Side-chain substitutions in an antibody Fv modelled against a bacterial PIN domain-containing protein

The target is a bacterial PIN domain-containing protein with the sequence: MIVVDTNIIAYLLIPGKKTAEAEKVFKRDSQWSSSRLWRSEFRNVLINYLRHEYIDLIQAFDIMNKAELLMKGREFEVPSPAILSTSFNSKCNAYDCEFVVLAKELGVKLITTDKLVLREFPAASISIDAYLSNN

The starting Fv, numbered sequentially along each of VH and VL, is: VH: EVKLEESGGGLVQPGGSLKLSCAASGFDLKKYSMSWVRQTPDKRLELVAATYPIGDETYYPDSVKGRFTISRDRAKNTLYLQMSSLKSEDTAMYYCTRDAGFGFDYFDYWGQGTLVTVSA VL: DIVMTQSQKFMSTSVGDRVTVTCKASQNVVVFLAWYQQKPGQSPKGLIYSAANRFSGVPDRFIGSGSGTDFTLTISNVQSGDLAEYFCQQHLFQPRTFGAGTKLELK

Folding the sequences together gives this model.
């Protein structure tokens, strides 16, 4: 089991430069968990694509449904006191700390490309490259 | 009415080049992920190129990477497959396909196909 | 690459029967599996996507199910026009990969 942030989910589901790496992460561990915040962040990614006319509304509904199917049964609420304490005692914002706190509570790593998260939480987080190089 | 029509197939010698075209009508090609899928004489299906609207990202399997190039002309609503360094194993029926899944590559429309034969 | 296995190359059936075509993925593809029908001399036609969703215009007698690695296409009340080849395809990992096909023949 691993925790993924919204960007890792987007890399897997929206073809791009990091899609191949995200596929390798999923092949290594298909038990992806996340904070329910990922839904709000992913919707905002889709709104940005809609406003730039990269997709239409029906396509956005389909992409969101696929993301919800991917994450079904592995979405968690994260307690506010833990988020606030973790964020206040670091340089990371509360949004990023939702994923960090979830990883700590589940006793697993957060897979992320966020350099600030990786620096601030080296015990709880791991980059894609480091994760795929570990044995 | 959505329609895909391939052309440009033919007989070519090993090492040769060929450019396939797929004329799209009934939809705006630039808003869809598009792919080329080939069917070899033994009926096996293989995706050989895909292009995605966001960032004009492309995908090629290792079997054709560096030899095939997918592109589109948005003004002509046409998809292309430039094939080079052709091999006998590239002999297949080549289908133009539209992705209904916006990058998930499940195909709601297929053209009639254009035959490419690579033979000495 | 994800290997898609259709263990039966041929299946015999009769009009009115219920037949089940199977497909196994070498790794977890969640629900991201499609089914295609190909009649002789024709292009493939989309039947099912995301394991259980029918493409537009596909009759209700075509039923997809499964998740993870094990998937089925069930055809209830087989018609003579359903005698074709059926291919599964995973649509999660690149390269997208297809099964070798299952040909449905009249008994």
């Amino acid at each position: 089991m691993i925790v993924v942030d919204t960007n890792i989910i987007a890399y897997l589901l929206i073809p791009g430069k990091k899609t191949a790496e995200a596929e390798k992460v999923f092949k290594r561990d298909s038990q992806w968990s996340s904070s329910r915040l990922w839904r709000s962040e992913f919707r905002n990614v889709l709104i940005n694509y809609l406003r730039h006319e990269y997709i239409d509304l029906i396509q956005a509904f389909d992409i969101m449904n696929k993301a919800e199917l991917l994450m079904k049964g592995r979405e968690f609420e994260v307690p506010s006191p833990a988020i606030l304490s973790t964020s206040f005692n670091s340089k990371c914002n509360a949004y990023d700390c939702e994923f960090v706190v979830l990883a700590k509570e589940l006793g697993v790593k957060l897979i992320t490309t966020d350099k600030l998260v990786l620096r601030e939480f080296p015990a709880a987080s791991i980059s894609i490259d480091a994760y795929l190089s570990n044995n | 009415e959505v329609k895909l029509e391939e052309s440009g197939g033919g007989l070519v010698q090993p090492g040769g080049s060929l450019k396939l075209s797929c004329a799209a009508s009934g939809f705006d090609l630039k808003k869809y992920s598009m792919s080329w899928v080939r069917q070899t004489p033994d009926k096996r299906l293989e995706l050989v190129a895909a292009t995605y609207p966001i960032g004009d990202e492309t995908y090629y399997p290792d079997s054709v990477k560096g030899r095939f190039t997918i592109s589109r002309d948005r003004a002509k609503n046409t998809l292309y497959l430039q094939m080079s360094s052709l091999k006998s194993e590239d002999t297949a029926m080549y289908y133009c396909t539209r992705d209904a899944g916006f990058g998930f590559d499940y195909f709601d429309y297929w053209g009639q196909g254009t035959l490419v034969t690579v033979s000495a | 690459d994800i290997v898609m296995t259709q263990s039966q190359k041929f299946m015999s059936t009769s009009v009115g029967d219920r037949v089940t075509v199977t497909c196994k993925a070498s790794q977890n593809v969640v629900v991201f599996l499609a089914w295609y029908q190909q009649k002789p001399g024709q292009s493939p036609k989309g039947l099912i996507y995301s394991a259980a969703n029918r493409f537009s215009g596909v009759p209700d007698r075509f039923i997809g199910s499964g998740s993870g690695t094990d998937f089925t296409l069930t055809i209830s009340n087989v018609q003579s026009g359903d005698l074709a080849e059926y291919f599964c395809q995973q649509h999660l990992f690149q390269p997208r990969t297809f099964g070798a096909g299952t040909k449905l023949e009249l008994k």

All structures and binding outcomes described here are computational predictions, and none has been measured.

The first step combines VH p.Phe104Thr with VL p.Leu92Val and scores far below the starting design, which serves as the current lead. In that design, VH Phe104 in CDR-H3 rests against target Leu13 and Lys66, and VL Leu92 in CDR-L3 against target Phe26. The variant cannot be placed reliably on the target, so its contacts are unknown. Both replacements shorten a hydrophobic side chain and may leave gaps, although their effects cannot be separated.

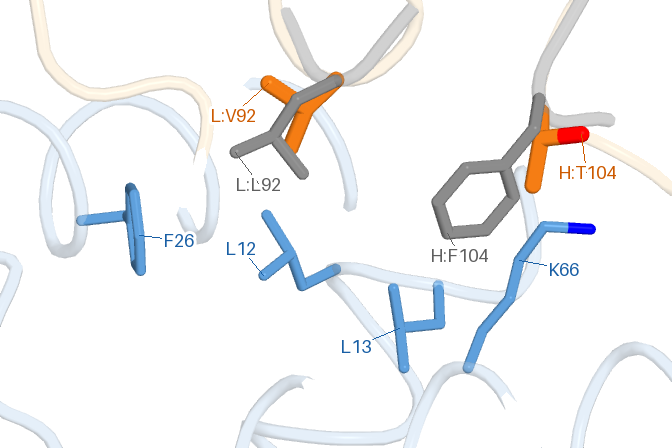
VH p.Phe104Thr and VL p.Leu92Val near target Leu12, Leu13, Phe26 and Lys66, with old side chains in gray, new ones in orange and target residues in blue. Throughout, dashed lines are the polar contacts of just the one model drawn; the text counts only contacts that most of the models share.

VL p.Leu92Phe, made alone, is predicted to destabilize the complex severely. The leucine's fit against target Phe26 gives way to a model with no dependable binding orientation. Since phenylalanine is also hydrophobic, shape is the likelier problem: a rigid ring may not fit where the branched leucine does.

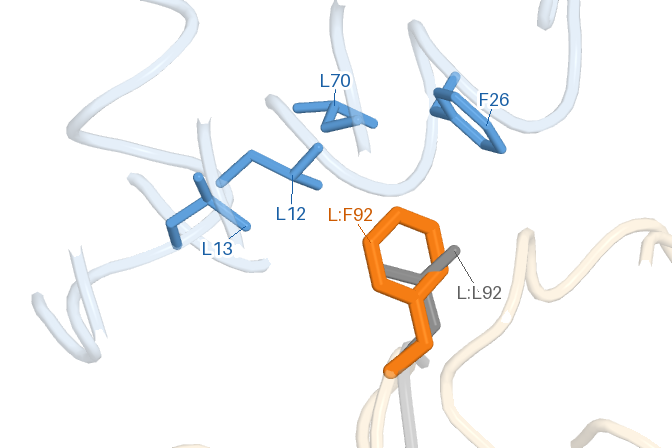
VL p.Leu92Phe with target Leu12, Leu13, Phe26 and Leu70.

The next step joins VH p.Lys31Leu, VH p.Ile54Tyr and VL p.Val30Ile, and is computed to be highly unfavorable. Originally, the backbone of VH Lys31 in CDR-H1 hydrogen-bonds to target Gln59, VH Ile54 in CDR-H2 meets target Tyr49 and Tyr54, and VL Val30 in CDR-L1 meets target Phe26 and Leu70. No convincing complex emerges afterwards. Crowding by the enlarged side chains or loss of the positive charge could each contribute.

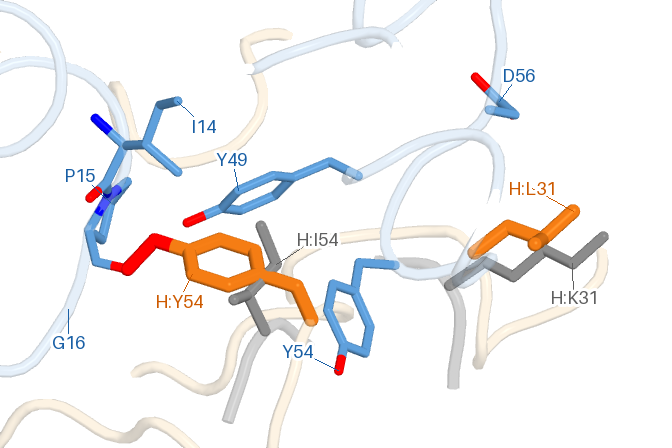
VH p.Ile54Tyr and VH p.Lys31Leu with target Ile14, Pro15, Gly16, Tyr49, Tyr54 and Asp56.

VH p.Glu57Gln together with VL p.Phe93Asp is expected to hurt binding greatly. VH Glu57 lies against target Gly16, and VL Phe93 spans target Glu23, Phe26 and Lys27, but the variant's placement is too uncertain to compare. Aspartate would remove a nonpolar surface and bring a negative charge near target Glu23, a plausible cause, though the neutralized VH glutamate may also matter.

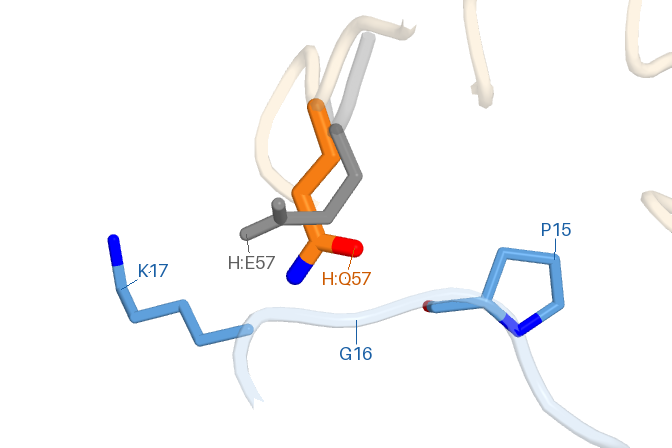
VH p.Glu57Gln, with the variant superimposed on the earlier design's pose, beside target Pro15, Gly16 and Lys17.

Pairing VH p.Gly101Val with VL p.Phe32Asn gives a design that scores far below the current lead. The backbone of VH Gly101 hydrogen-bonds to target Lys66, against which VL Phe32 also lies, and the substituted Fv finds no credible position. Valine could restrict a loop conformation open to glycine, while asparagine offers little to the lysine's hydrocarbon stem.

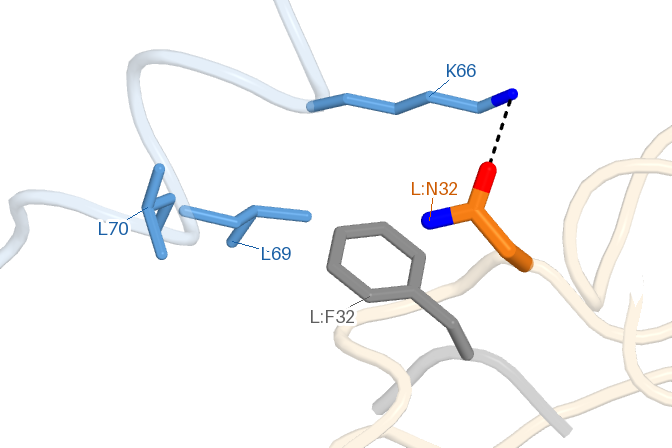
VL p.Phe32Asn with target Lys66, Leu69 and Leu70.

A large destabilization is predicted for VH p.Tyr52Gln, VL p.Phe32Tyr and VL p.Gln94Arg in combination. The original residues respectively cover target Pro15, lean on target Lys66 and make a backbone hydrogen bond to target Glu23. Arginine might seem a good partner for that glutamate, but the model yields no trustworthy arrangement in which to check this or assign the loss.

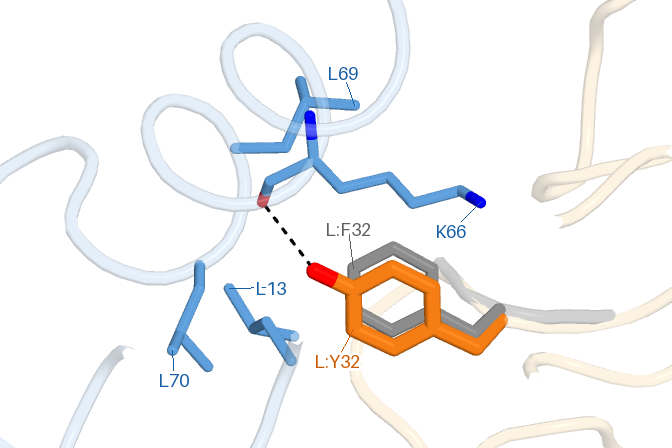
VL p.Phe32Tyr with target Leu13, Lys66, Leu69 and Leu70.

The single substitution VH p.Gly103Ile is predicted to stabilize the complex greatly. Glycine at this CDR-H3 position only grazes target Pro15, whereas isoleucine nestles among target Leu13, Ile14, Pro15 and Ile63. The gain can be assigned to this residue, and probably comes from burying a hydrophobic patch that glycine, having no side chain, leaves uncovered. This variant becomes the current lead.

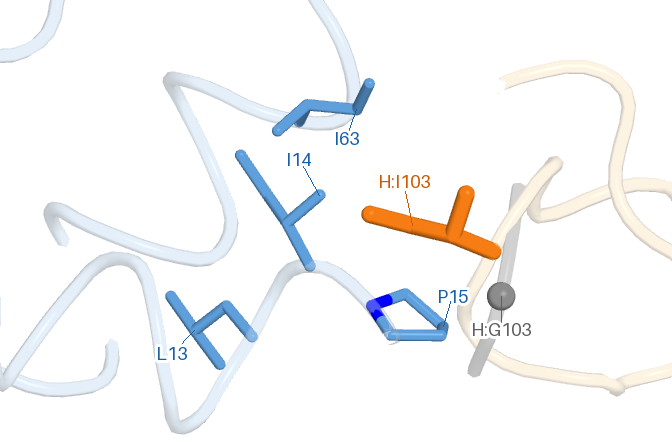
VH p.Gly103Ile with target Leu13, Ile14, Pro15 and Ile63.

On that background, VH p.Lys31Arg, VH p.Phe102Pro and VL p.Gln94Thr are together computed to be favorable. VH Lys31, by now only loosely near target Tyr54 and Gln59, becomes an arginine that hydrogen-bonds to the backbone of target Ile55 and, through its own backbone, to target Gln59. VH Pro102 keeps the phenylalanine's contacts with target Ile55, Gln59 and Ile63. VL Thr94 retains the backbone bond to target Glu23 and adds one from its hydroxyl. VH Ile54 loses touch with target Tyr54. New hydrogen bonds and a stiffer CDR-H3 could both help, and all three substitutions pass into the current lead.

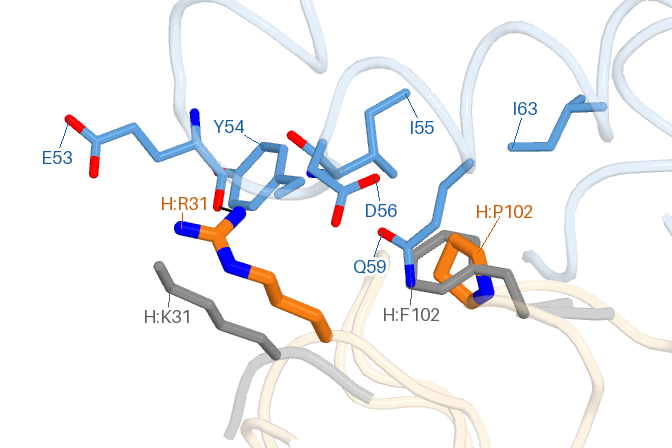
VH p.Phe102Pro and VH p.Lys31Arg with target Glu53, Tyr54, Ile55, Asp56, Gln59 and Ile63.

VL p.Phe32Glu with VL p.His91Asn is expected to hurt considerably. In the current lead, VL Phe32 covers target Lys66, Leu69 and Leu70, and the backbone of VL His91 hydrogen-bonds to target Lys66. The variant has no well-defined binding mode. Glutamate could in principle pair with the lysine, but a charge beside two leucines is likely to be costly, and the histidine's replacement may add to the damage.

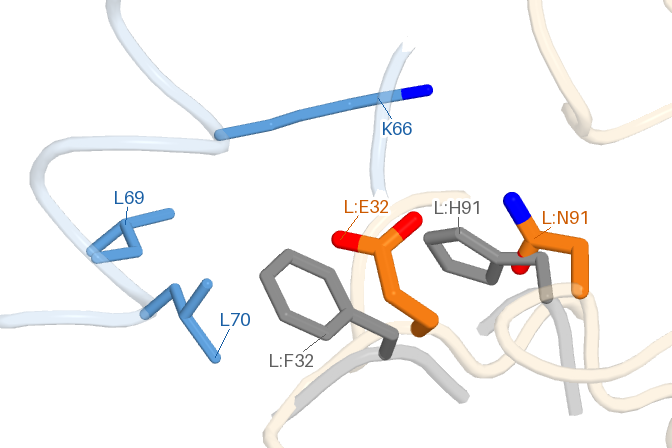
VL p.Phe32Glu and VL p.His91Asn with target Lys66, Leu69 and Leu70.

The following step, VH p.Pro102Ile with VH p.Asp105Tyr, scores far below the current lead. VH Ile102 stays on target Ile55 and Ile63 while exchanging target Gln59 for Tyr49. VH Tyr105 still touches target Lys66 but cannot make the aspartate's salt bridge. Elsewhere, VH Arg31 trades its bond to the target Ile55 backbone for a salt bridge with target Glu53, and VH Ile54 regains target Tyr54. These gains apparently fail to offset losing the charge pair at target Lys66, the proline's rigidity, or both.

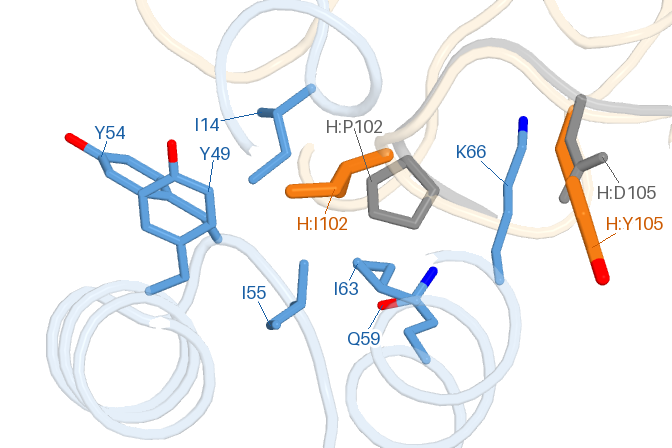
VH p.Pro102Ile and VH p.Asp105Tyr with target Ile14, Tyr49, Tyr54, Ile55, Gln59, Ile63 and Lys66.

With VH p.Phe104Tyr and VL p.Gln27Asp, predicted binding is essentially unchanged. VH Phe104 at this stage touches target Pro15 and makes a backbone hydrogen bond to target Lys66. Tyrosine keeps both, reaches target Leu13 and Thr19, and hydrogen-bonds to the backbone of target Leu12. VL Asp27 lies against target Lys27 as the glutamine did, without a salt bridge. VH Ile54 and VH Glu57 pick up target Ile55 and Pro15, respectively, while VH Arg31 loses its bond to the target Ile55 backbone. Added contacts bring no net benefit here, and the current lead stands.

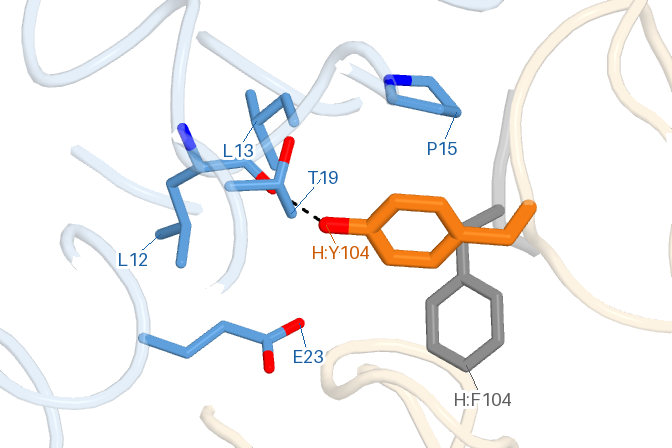
VH p.Phe104Tyr with target Leu12, Leu13, Pro15, Thr19 and Glu23.

The combination of VH p.Arg31Leu, VH p.Asp105Tyr and VL p.Phe32Trp is computed to be strongly unfavorable. VH Leu31 preserves the backbone bond to target Gln59 but has no side-chain donor for the target Ile55 backbone. VH Tyr105 leaves target Lys66 for Pro15, abolishing the salt bridge. VL Trp32 touches the same residues as phenylalanine, yet VL Val30 and VL Val31 part from target Leu70 and Leu69, as though the larger ring pushes CDR-L1 away. Both designs lacking VH Asp105 fare badly, which suggests, without isolating, a role for its charge.

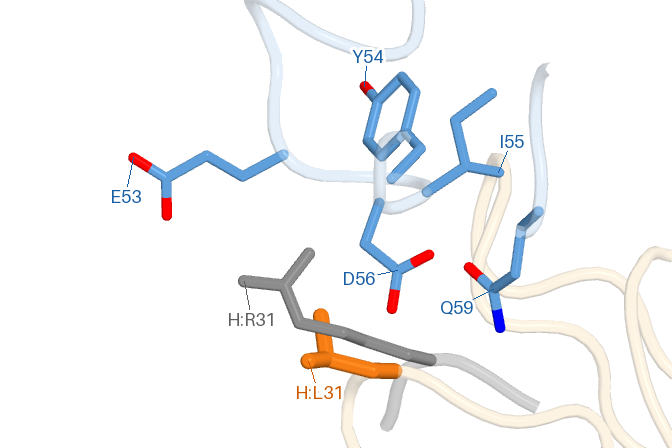
VH p.Arg31Leu with target Glu53, Tyr54, Ile55, Asp56 and Gln59.

VH p.Tyr52Leu alongside VL p.Phe32Trp scores below the current lead. Leucine remains on target Pro15, and tryptophan on target Lys66, Leu69 and Leu70, so the differences lie nearby. VL Val30 again loses target Leu70, consistent with crowding by tryptophan. The hydrogen bonds from VH Arg31 to target Ile55 and from VH Phe104 to target Lys66 also disappear, although VH Ile54 recovers target Tyr54.

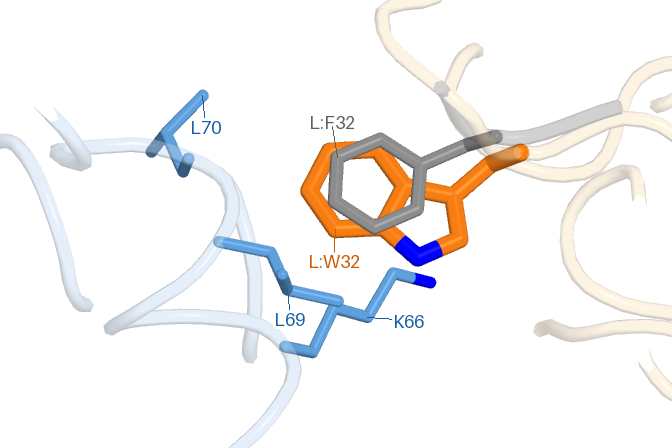
VL p.Phe32Trp with target Lys66, Leu69 and Leu70.

VH p.Tyr32His in CDR-H1 scores level with the current lead and is not retained. Either ring only brushes target Gln59, and a renewed contact between VH Ile54 and target Tyr54 makes no evident difference. The position appears peripheral enough to accept this exchange.

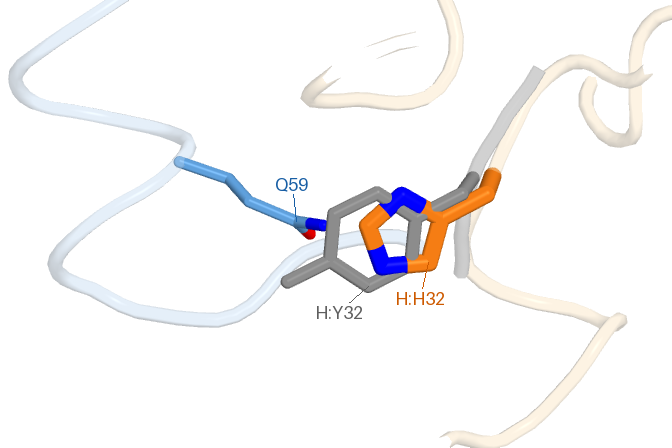
VH p.Tyr32His with target Gln59.

Introducing VH p.Phe104Pro and VL p.Phe93Leu is expected to help binding. Proline preserves the contact with target Pro15 and the backbone bond to target Lys66, and leucine spans target Glu23, Phe26 and Lys27 just as phenylalanine did. VH Glu57 additionally reaches target Pro15. Such similar contacts do not explain the gain, which may reflect a more rigid CDR-H3 or an easier fit in CDR-L3. Both substitutions are carried into the current lead.

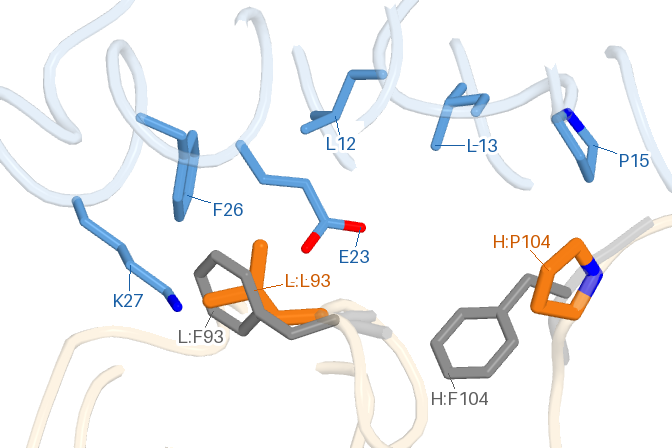
VL p.Phe93Leu and VH p.Phe104Pro with target Leu12, Leu13, Pro15, Glu23, Phe26 and Lys27.

VH p.Tyr52Arg combined with VL p.Val31Leu is predicted to destabilize the complex. Arginine still meets target Pro15, but the neighboring VH Glu57 no longer does, and VL Leu31 scarcely reaches target Leu69, which valine contacts well. Aromatic rings stack well on proline, which might explain why glutamine, leucine and arginine at VH position 52 all accompany losses, though none is tested alone.

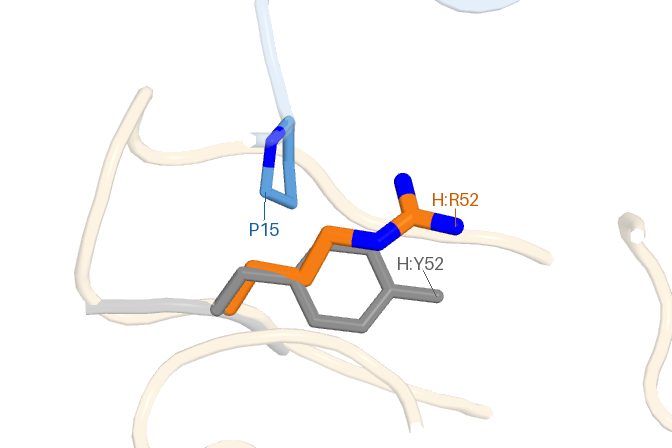
VH p.Tyr52Arg with target Pro15.

VH p.Tyr32Pro with VL p.Val31Ile is computed to be unfavorable. Proline, like tyrosine, is only marginally in contact with target Gln59, and isoleucine maintains the valine's contact with target Leu69, but VL Val30 loses target Phe26. The direct contacts reveal little; proline may distort CDR-H1, or the extra bulk may shift CDR-L1.

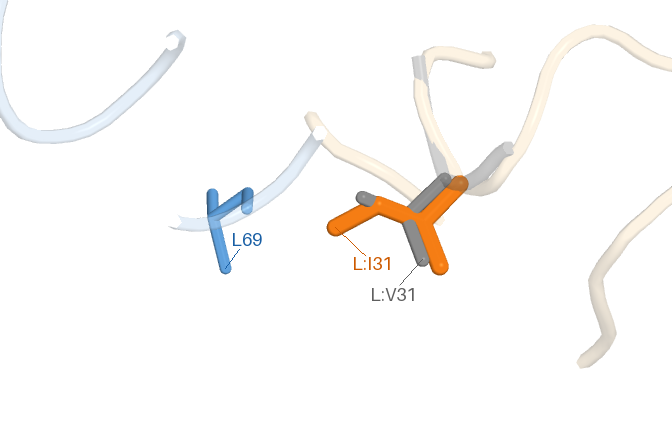
VL p.Val31Ile with target Leu69.

The best design overall therefore carries VH p.Lys31Arg, p.Phe102Pro, p.Gly103Ile and p.Phe104Pro, with VL p.Phe93Leu and p.Gln94Thr. It scores far above the starting design, and its interface is modelled with confidence. Its sequence is: VH: EVKLEESGGGLVQPGGSLKLSCAASGFDLKRYSMSWVRQTPDKRLELVAATYPIGDETYYPDSVKGRFTISRDRAKNTLYLQMSSLKSEDTAMYYCTRDAGPIPDYFDYWGQGTLVTVSA VL: DIVMTQSQKFMSTSVGDRVTVTCKASQNVVVFLAWYQQKPGQSPKGLIYSAANRFSGVPDRFIGSGSGTDFTLTISNVQSGDLAEYFCQQHLLTPRTFGAGTKLELK

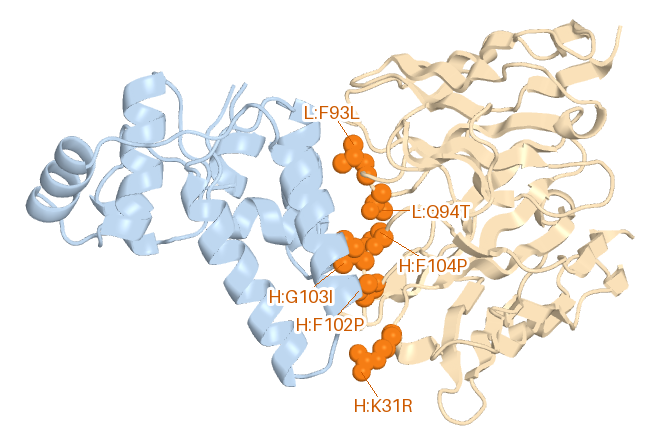
The whole final complex, with the target in pale blue, the binder in pale orange and side chains that differ from the start as orange spheres.

Against this target, the predictions most clearly favor a branched hydrophobic residue at VH position 103, filling the patch around target Ile14, Pro15 and Ile63. They favor flanking prolines at VH 102 and 104, although each arrives with other substitutions. Target Lys66 is best served by VH Asp105, VL Phe32 and backbone hydrogen bonds from VH Pro104 and VL His91. The nonpolar surface of target Phe26, Leu69 and Leu70 suits valines at VL 30 and 31, phenylalanine at VL 32 and leucines at VL 92 and 93. At the margins, the favored residues are VH Tyr52 on target Pro15, VL Thr94 bonding to target Glu23, and VH Arg31, whose side chain finally bonds to the backbone of target Glu53.

The same predictions argue most directly against an aromatic ring at VL 92. On the weaker evidence of combined substitutions, they also disfavor enlarging VL positions 30 to 32, placing polar or charged residues at VL 32 or an acidic one at VL 93, making VH 31 hydrophobic, and giving up VH Tyr52 or VH Asp105. The modelled interface rewards filling vacant hydrophobic space, and gains little from extra bulk where side chains already fit.